# Shaping a minibinder against a bacterial DUF1822 protein

The starting design was an 87-residue minibinder set against a bacterial DUF1822 domain-containing protein.

Target sequence: MKPKFATLEAWQRAEILMQPAFIRVIDNLRKQLDQSSWKGTYRDVPVWKDDTPEAVKATVTQLQEQLQTAPPDQAAEIQQTLSQLPSPHPGYELCLEQDDRQVTIDLWELCYKVCFNQQDDSQPVEVDLSLFDETGDVDWNRLDDKTKQLVEQIFATLPSGIE

Starting binder: MSAKERLLRKLRRLARNNNVDPDASVFDPEKRELFIKIAKIYLEFKDLINPRALGKYPGNIRALIRALEEDEDFEKYFFSADSEDDQ

The predicted pose of the binder on its target:
Amino acid sequence: MKPKFATLEAWQRAEILMQPAFIRVIDNLRKQLDQSSWKGTYRDVPVWKDDTPEAVKATVTQLQEQLQTAPPDQAAEIQQTLSQLPSPHPGYELCLEQDDRQVTIDLWELCYKVCFNQQDDSQPVEVDLSLFDETGDVDWNRLDDKTKQLVEQIFATLPSGIE
Amino acid sequence: MSAKERLLRKLRRLARNNNVDPDASVFDPEKRELFIKIAKIYLEFKDLINPRALGKYPGNIRALIRALEEDEDFEKYFFSADSEDDQ
Repeated sequence: MKPKFATLEAWQRAEILMQPAFIRVIDNLRKQLDQSSWKGTYRDVPVWKDDTPEAVKATVTQLQEQLQTAPPDQAAEIQQTLSQLPSPHPGYELCLEQDDRQVTIDLWELCYKVCFNQQDDSQPVEVDLSLFDETGDVDWNRLDDKTKQLVEQIFATLPSGIE
Repeated sequence: MSAKERLLRKLRRLARNNNVDPDASVFDPEKRELFIKIAKIYLEFKDLINPRALGKYPGNIRALIRALEEDEDFEKYFFSADSEDDQ
């Protein structure tokens, strides 16, 4: 789902900021994992629209797996069937595990929390302009400080029997 | 093969296999997938890569490679991972 922006300038600033933010999120997650007793695994995950039925998700996933090994004639049929079904967006998450506990962090959603001011879904997305310097370039120190703070908060809220 | 040579080989393969328009929205699925692939390369080679240099060409892997091949000062900057404490 694409964020809604009030202006072209806001959209352009998000375009500049998102990859730097994604890299800083990953770097700060790695640093926190190195100090934590939680074990982390990064996973490619499909991201579905909220109203996608579970049966549809299972069907698409199964067809995509079959497509990887299908002979050419079967691949064409599978691709035709897939073209008639919903397509998930690519997602990336960090799965934290300890004993029987599991916590997942959606890296794209975390990037949104870094890059954008908090707001309800009915409002245009506001870019955090404090992340830019006076020339309009990314302020790397402020980006890193904000990203570090958000990632540290996540790890501080993990079940505390271990820290 | 050196870690630097493996990194450059992976970046070049990504550029060859990626046809995403550099001007495409960062929120388009294909651009998201490219950012994820770039992040995976960063995670593998973080000891070599200055993340600020990587951010100079957001979503434009071909321009990044061109800069690495044609600009010795950028190449030095890109491979300066230990300078993360710059102000």

The binder's second helix lay along the target's Phe22, Ile26, Pro90, Tyr92 and Trp108. The preceding loop reached target Phe5, Glu15 and Met18, while the third helix approached target Ile23 and Trp140. All structures and changes in binding came from computation, not measurement. Every mutation was made in the binder and compared with the working design, the best so far.

## Round 1. Pro51 and Arg52

Pro51 to Glu with Arg52 to Met rendered the binder far less potent in the prediction. Arg52 had rested against target Trp140 and hydrogen-bonded to Asn141; methionine held no steady contact, and Glu51 only grazed Trp140. Either mutation could have been responsible, and both were dropped.

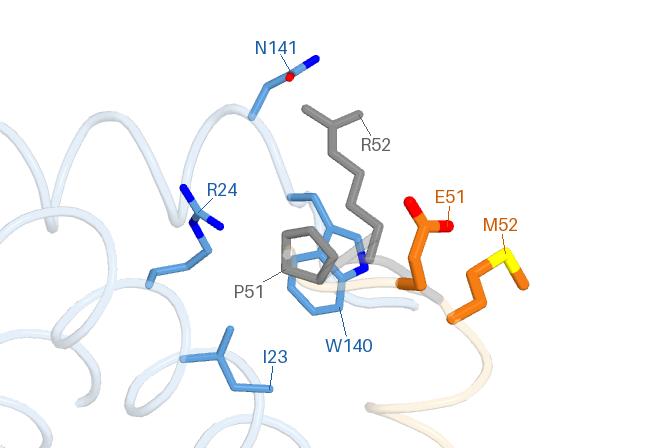
Pro51 to Glu and Arg52 to Met near target Trp140 and Asn141, with old side chains gray, new ones orange and target residues blue. These views use one predicted model apiece and draw its polar contacts as dashes; the text counts only contacts that most of the models share.

## Round 2. Arg32

With Arg32 to Met, the target was predicted to find the binder a tighter partner. Methionine kept arginine's contact with target Trp108 and added His89, suggesting that an uncharged side chain suited this aromatic patch. Met32 entered the working design.

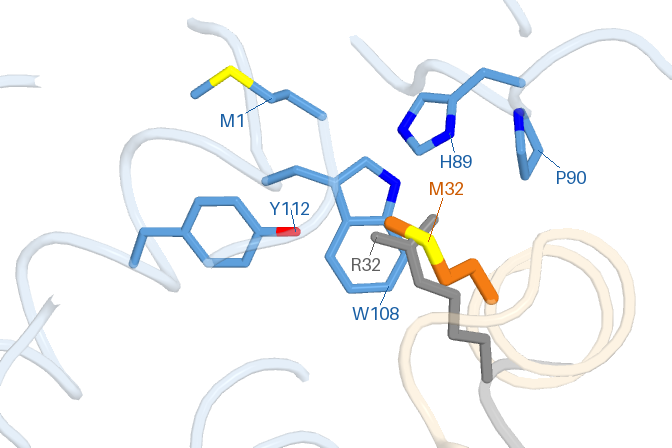
Arg32 to Met beside target His89, Pro90 and Trp108.

## Round 3. Tyr42 and Leu54

Tyr42 to Arg with Leu54 to Met left the binder far less potent than the working design, as modelled. Binder residue 42 exchanged its hydrogen bond to target Asp27 for contact with Gln19. Residue 54 still touched target Ile23 but lost its backbone hydrogen bond to Gln19. The whole binder shifted, obscuring each mutation's share, and the pair was discarded.

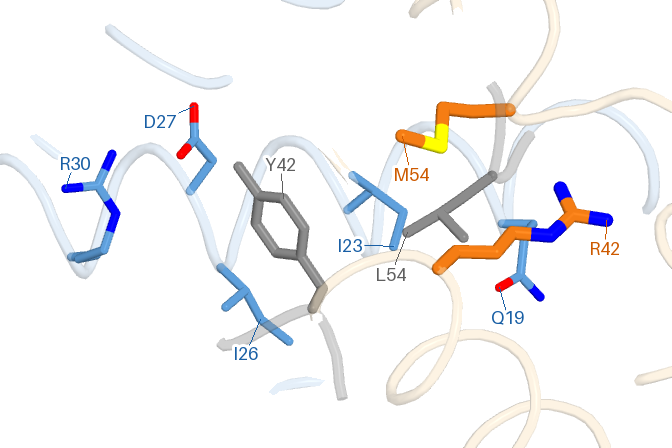
Tyr42 to Arg and Leu54 to Met near target Gln19, Ile23 and Asp27.

## Round 4. Lys46

Carrying Lys46 to Leu, the binder was expected to bind about as before. Leucine lay against target Arg30 as lysine had, without the like charge, but binder Leu43 lost contact with that arginine. Removing the apparent repulsion brought no net gain, so lysine stayed.

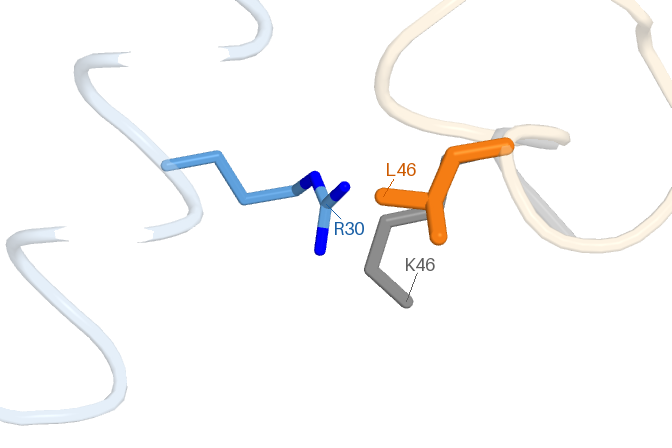
Lys46 to Leu beside target Arg30.

## Round 5. Val26 and Phe35

Val26 to Trp with Phe35 to Gln made the binder neither more nor less potent in the model. Tryptophan kept the backbone hydrogen bond to target Glu15 and extended to Gln19 and Trp108. Glutamine surrendered phenylalanine's contacts with target Met18, Phe22 and Trp108 but hydrogen-bonded to Gln19. Gains and losses may have cancelled; neither mutation was kept.

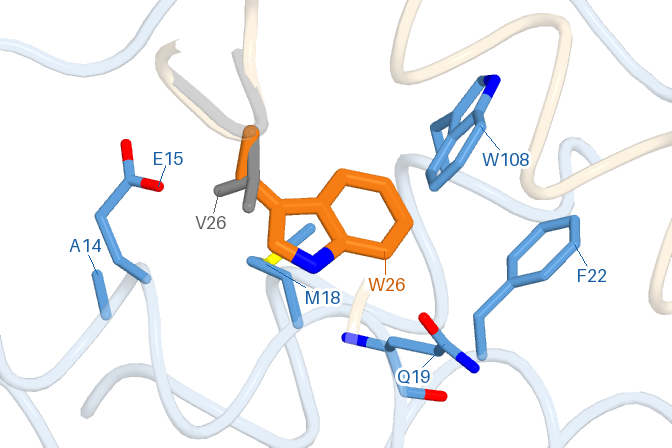
Val26 to Trp near target Glu15, Met18, Gln19 and Trp108.

## Round 6. Ala39

After Ala39 to Val, the target was predicted to find an essentially unchanged partner. Valine met the same target residues, Phe22 and Ile26, so this hydrophobic site apparently accepted a little extra bulk without rewarding it. Alanine remained.

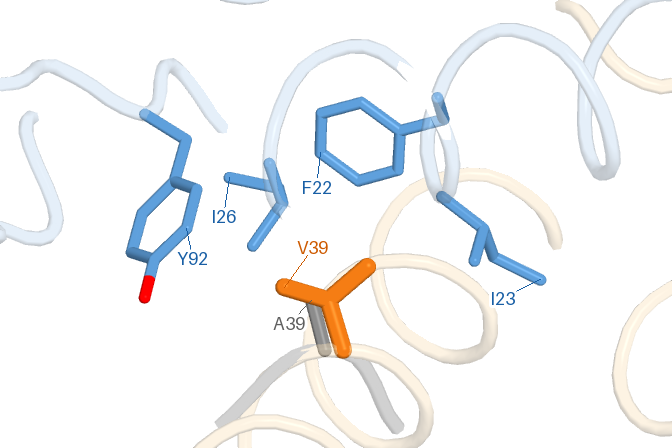
Ala39 to Val against target Phe22 and Ile26.

## Round 7. Met32

Met32 to Gln left the binder about as potent as the working design in the prediction. Glutamine retained target Trp108 and traded His89 for Pro90. Because a polar side chain served equally well, methionine's advantage over arginine probably reflected loss of charge or a better size more than hydrophobicity. Methionine was retained.

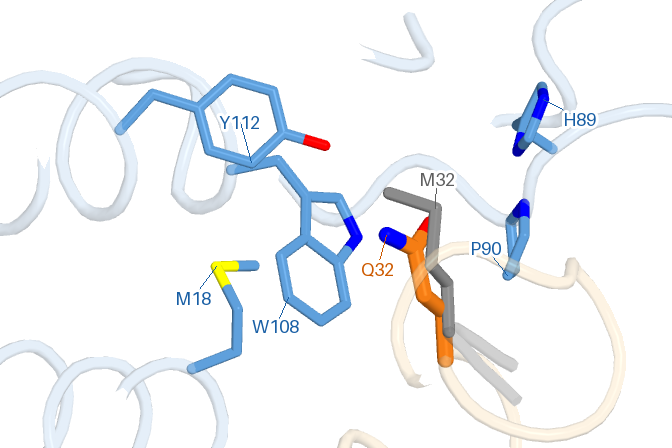
Met32 to Gln among target His89, Pro90 and Trp108.

## Round 8. Leu43

With Leu43 to Val, the modelled binder bound much as before. Leucine had reached the target's Ile26, Arg30 and Tyr42, whereas the shorter valine only brushed Ile26. Contacts came and went elsewhere too, without clearly explaining this tolerance. Leucine stayed.

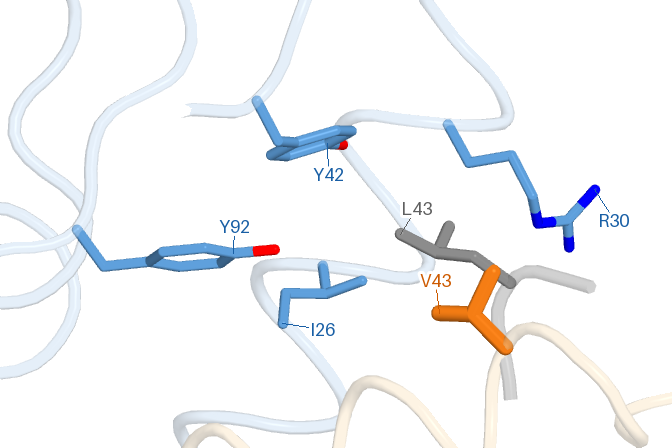
Leu43 to Val near the target's Ile26, Arg30 and Tyr42.

## Round 9. Pro51 and Leu54

Pro51 to Met with Leu54 to Arg rendered the binder less potent, by prediction. Met51 settled against target Asp27, while binder Tyr42 lost its packing there. Arg54 still touched target Ile23 but lacked the backbone hydrogen bond to Gln19. Both positions had now figured in two unfavorable pairs, though neither was changed alone. These mutations were dropped.

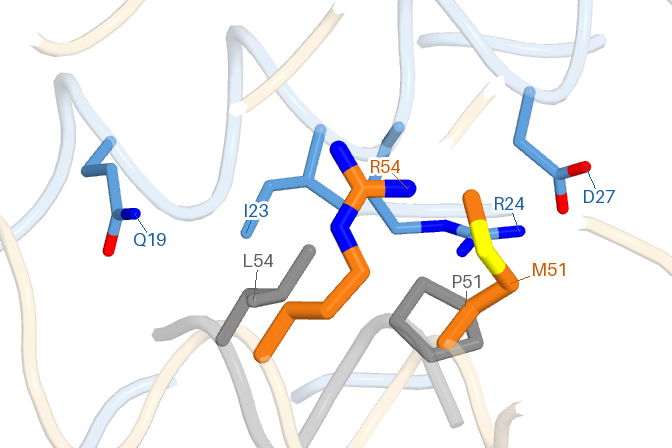
Pro51 to Met and Leu54 to Arg near target Gln19, Ile23 and Asp27.

## Round 10. Met32 and Ala39

Given Met32 to Gln and Ala39 to His, the target was expected to find a looser partner. Gln32 hydrogen-bonded to target His89. His39 added contacts with the target's Tyr42 and Tyr92, hydrogen-bonding to the latter, but binder Ile36 lost target Phe22. Since Gln32 alone had been neutral, histidine was the likelier cause, perhaps being too large or polar for this site. The pair was rejected.

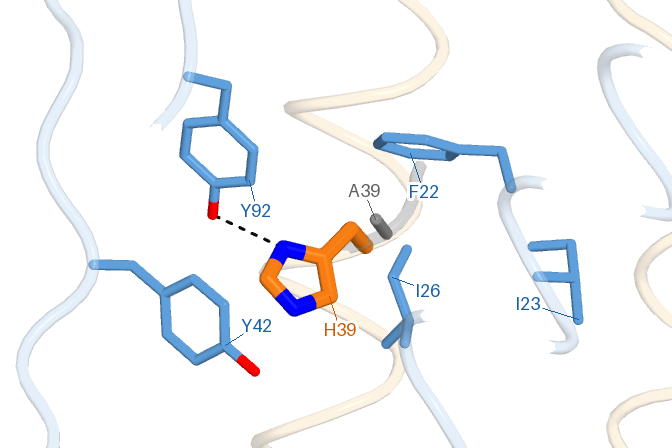
Ala39 to His among the target's Phe22, Ile26, Tyr42 and Tyr92.

## Round 11. Phe27 and Pro58

Phe27 to Met with Pro58 to Val made the binder more potent than the working design in the model. Methionine kept target Pro3 and Phe5 but gave up Ala14, Met18, Tyr112 and Phe116. Where proline had skimmed target Gln19, valine nestled against both Gln19 and Ile23. That added packing might have outweighed the losses, but neither mutation was tested alone. Both were carried forward.

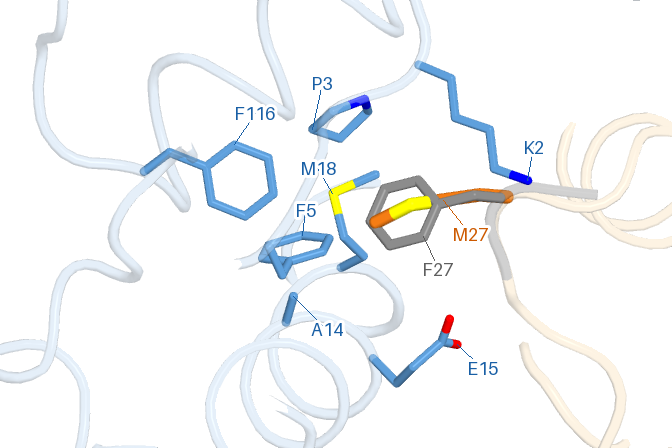
Phe27 to Met near target Pro3, Phe5, Met18 and Phe116.

## Round 12. Lys40 and Gly55

Bearing Lys40 to Tyr and Gly55 to Ala, the binder was predicted to bind about as readily. Tyrosine replaced a salt bridge to target Asp44 with a hydrogen bond and stayed against Tyr92. Alanine's methyl group firmed up glancing contacts with target Pro20, Ile23 and Trp140. The exchange brought no net benefit and was not adopted.

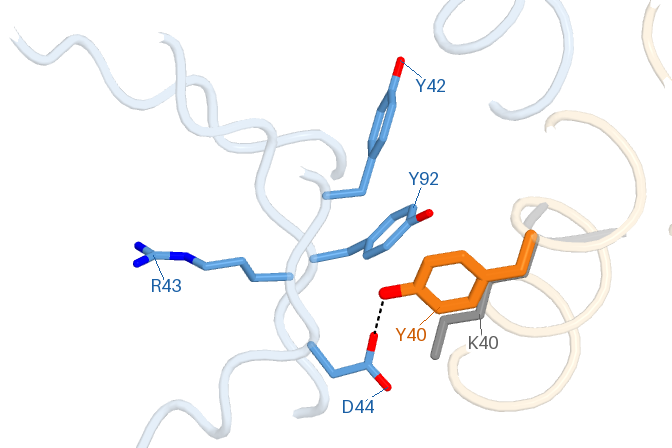
Lys40 to Tyr beside target Asp44 and Tyr92.

## Round 13. Glu75

Glu75 to Ala made the binder neither more nor less potent, as computed. Neither residue made steady target contact from the fifth helix, which probably explained the indifference. Glutamate remained.

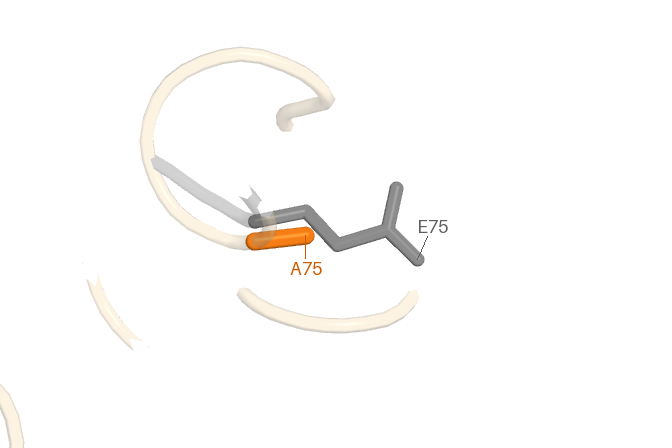
Glu75 to Ala, with no target residue close enough to draw.

## Round 14. Lys56 and Tyr57

With Lys56 to Leu and Tyr57 to Phe, the target was expected to find much the same partner. Leucine leaned on target Trp140, which lysine had only grazed, while residue 57 stayed clear of the target. More hydrophobic contact here seemed to add little, and neither mutation was kept.

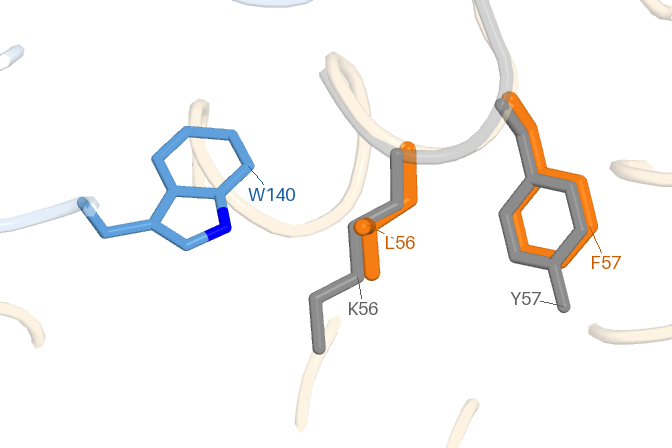
Lys56 to Leu and Tyr57 to Phe near target Trp140.

## Round 15. Val26 and Phe35

Val26 to Leu with Phe35 to Met left predicted potency level with the working design. Leucine preserved the contacts with target Glu15, Met18 and Gln19, including the backbone hydrogen bond, which needs no particular side chain. Methionine reproduced phenylalanine's contacts with target Gln19, Phe22 and Trp108. The working design stood.

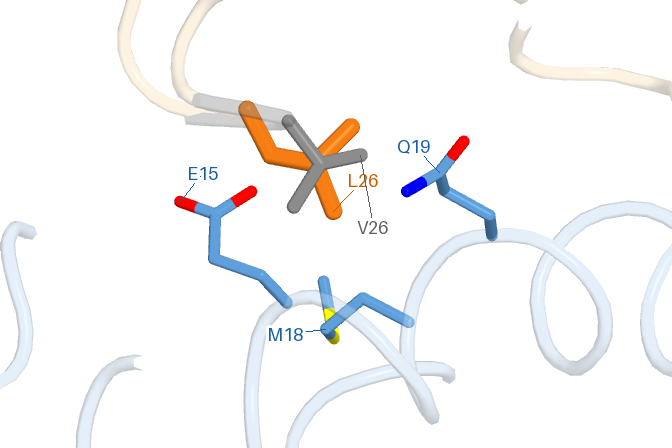
Val26 to Leu beside target Glu15, Met18 and Gln19.

## Round 16. Phe35 and Arg52

After Phe35 to Met and Arg52 to Ile, the modelled binder bound about as before. Met35 again matched phenylalanine's contacts. Isoleucine kept target Trp140 but lost the Asn141 hydrogen bond and an Asp144 salt bridge, while escaping the like charge of Arg24. Arginine thus appeared dispensable, pointing to Glu51 or the lost Trp140 contact as possible causes in round 1. Neither mutation was adopted.

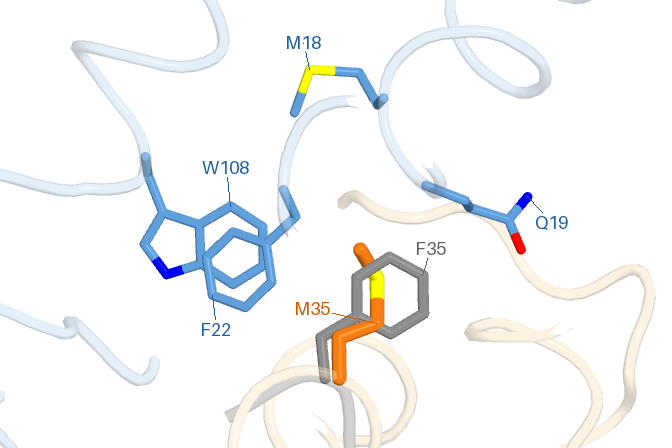
Phe35 to Met against target Gln19, Phe22 and Trp108.

## Round 17. Met32 and Leu43

Met32 to Arg with Leu43 to Asp rendered the binder far less potent in the prediction. Arginine hydrogen-bonded to target Tyr112 but lost His89 and Pro90, reversing round 2. Aspartate abandoned the target's Ile26, Arg30 and Tyr42. As valine had been tolerated with little contact, charge beside a hydrophobic surface may have mattered more than lost packing. Both mutations could have contributed, and both were discarded.

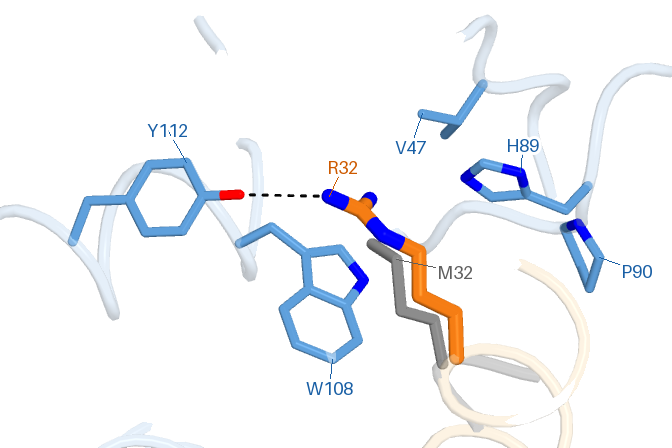
Met32 to Arg near target His89, Pro90, Trp108 and Tyr112.

## What the predictions favored

The best design was that of round 11, combining Arg32 to Met, Phe27 to Met and Pro58 to Val. It was predicted to bind far better than the start, with a confidently modelled interface.

Final binder: MSAKERLLRKLRRLARNNNVDPDASVMDPEKMELFIKIAKIYLEFKDLINPRALGKYVGNIRALIRALEEDEDFEKYFFSADSEDDQ

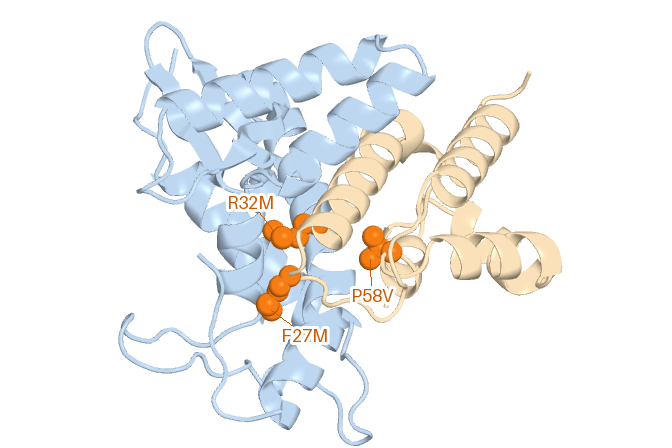
The final complex, with the target pale blue, the binder pale orange and side chains differing from the start as orange spheres.

The second helix carried the interface, with binder positions 32, 35, 36, 39 and 43 covering target Phe22, Ile26, Pro90, Tyr92 and Trp108. The predictions favored an uncharged methionine or glutamine at 32, a small alanine or valine at 39, and leucine or valine at 43. Phenylalanine and methionine both served at 35. On the flanks, they favored Met27 together with Val58, facing target Phe5 and Ile23 respectively.

Hydrogen bonds ran from binder Ser25 and Val26 to target Glu15, from binder Tyr42 to target Asp27, and from binder Gly59 to target Gln19. Binder positions 26, 40, 46 and 52 accepted some substitutions without predicted gain. The predictions argued against arginine at 32 and, on evidence from pairs only, against histidine at 39, aspartate at 43, and disturbing the binder's Tyr42, Pro51 or Leu54.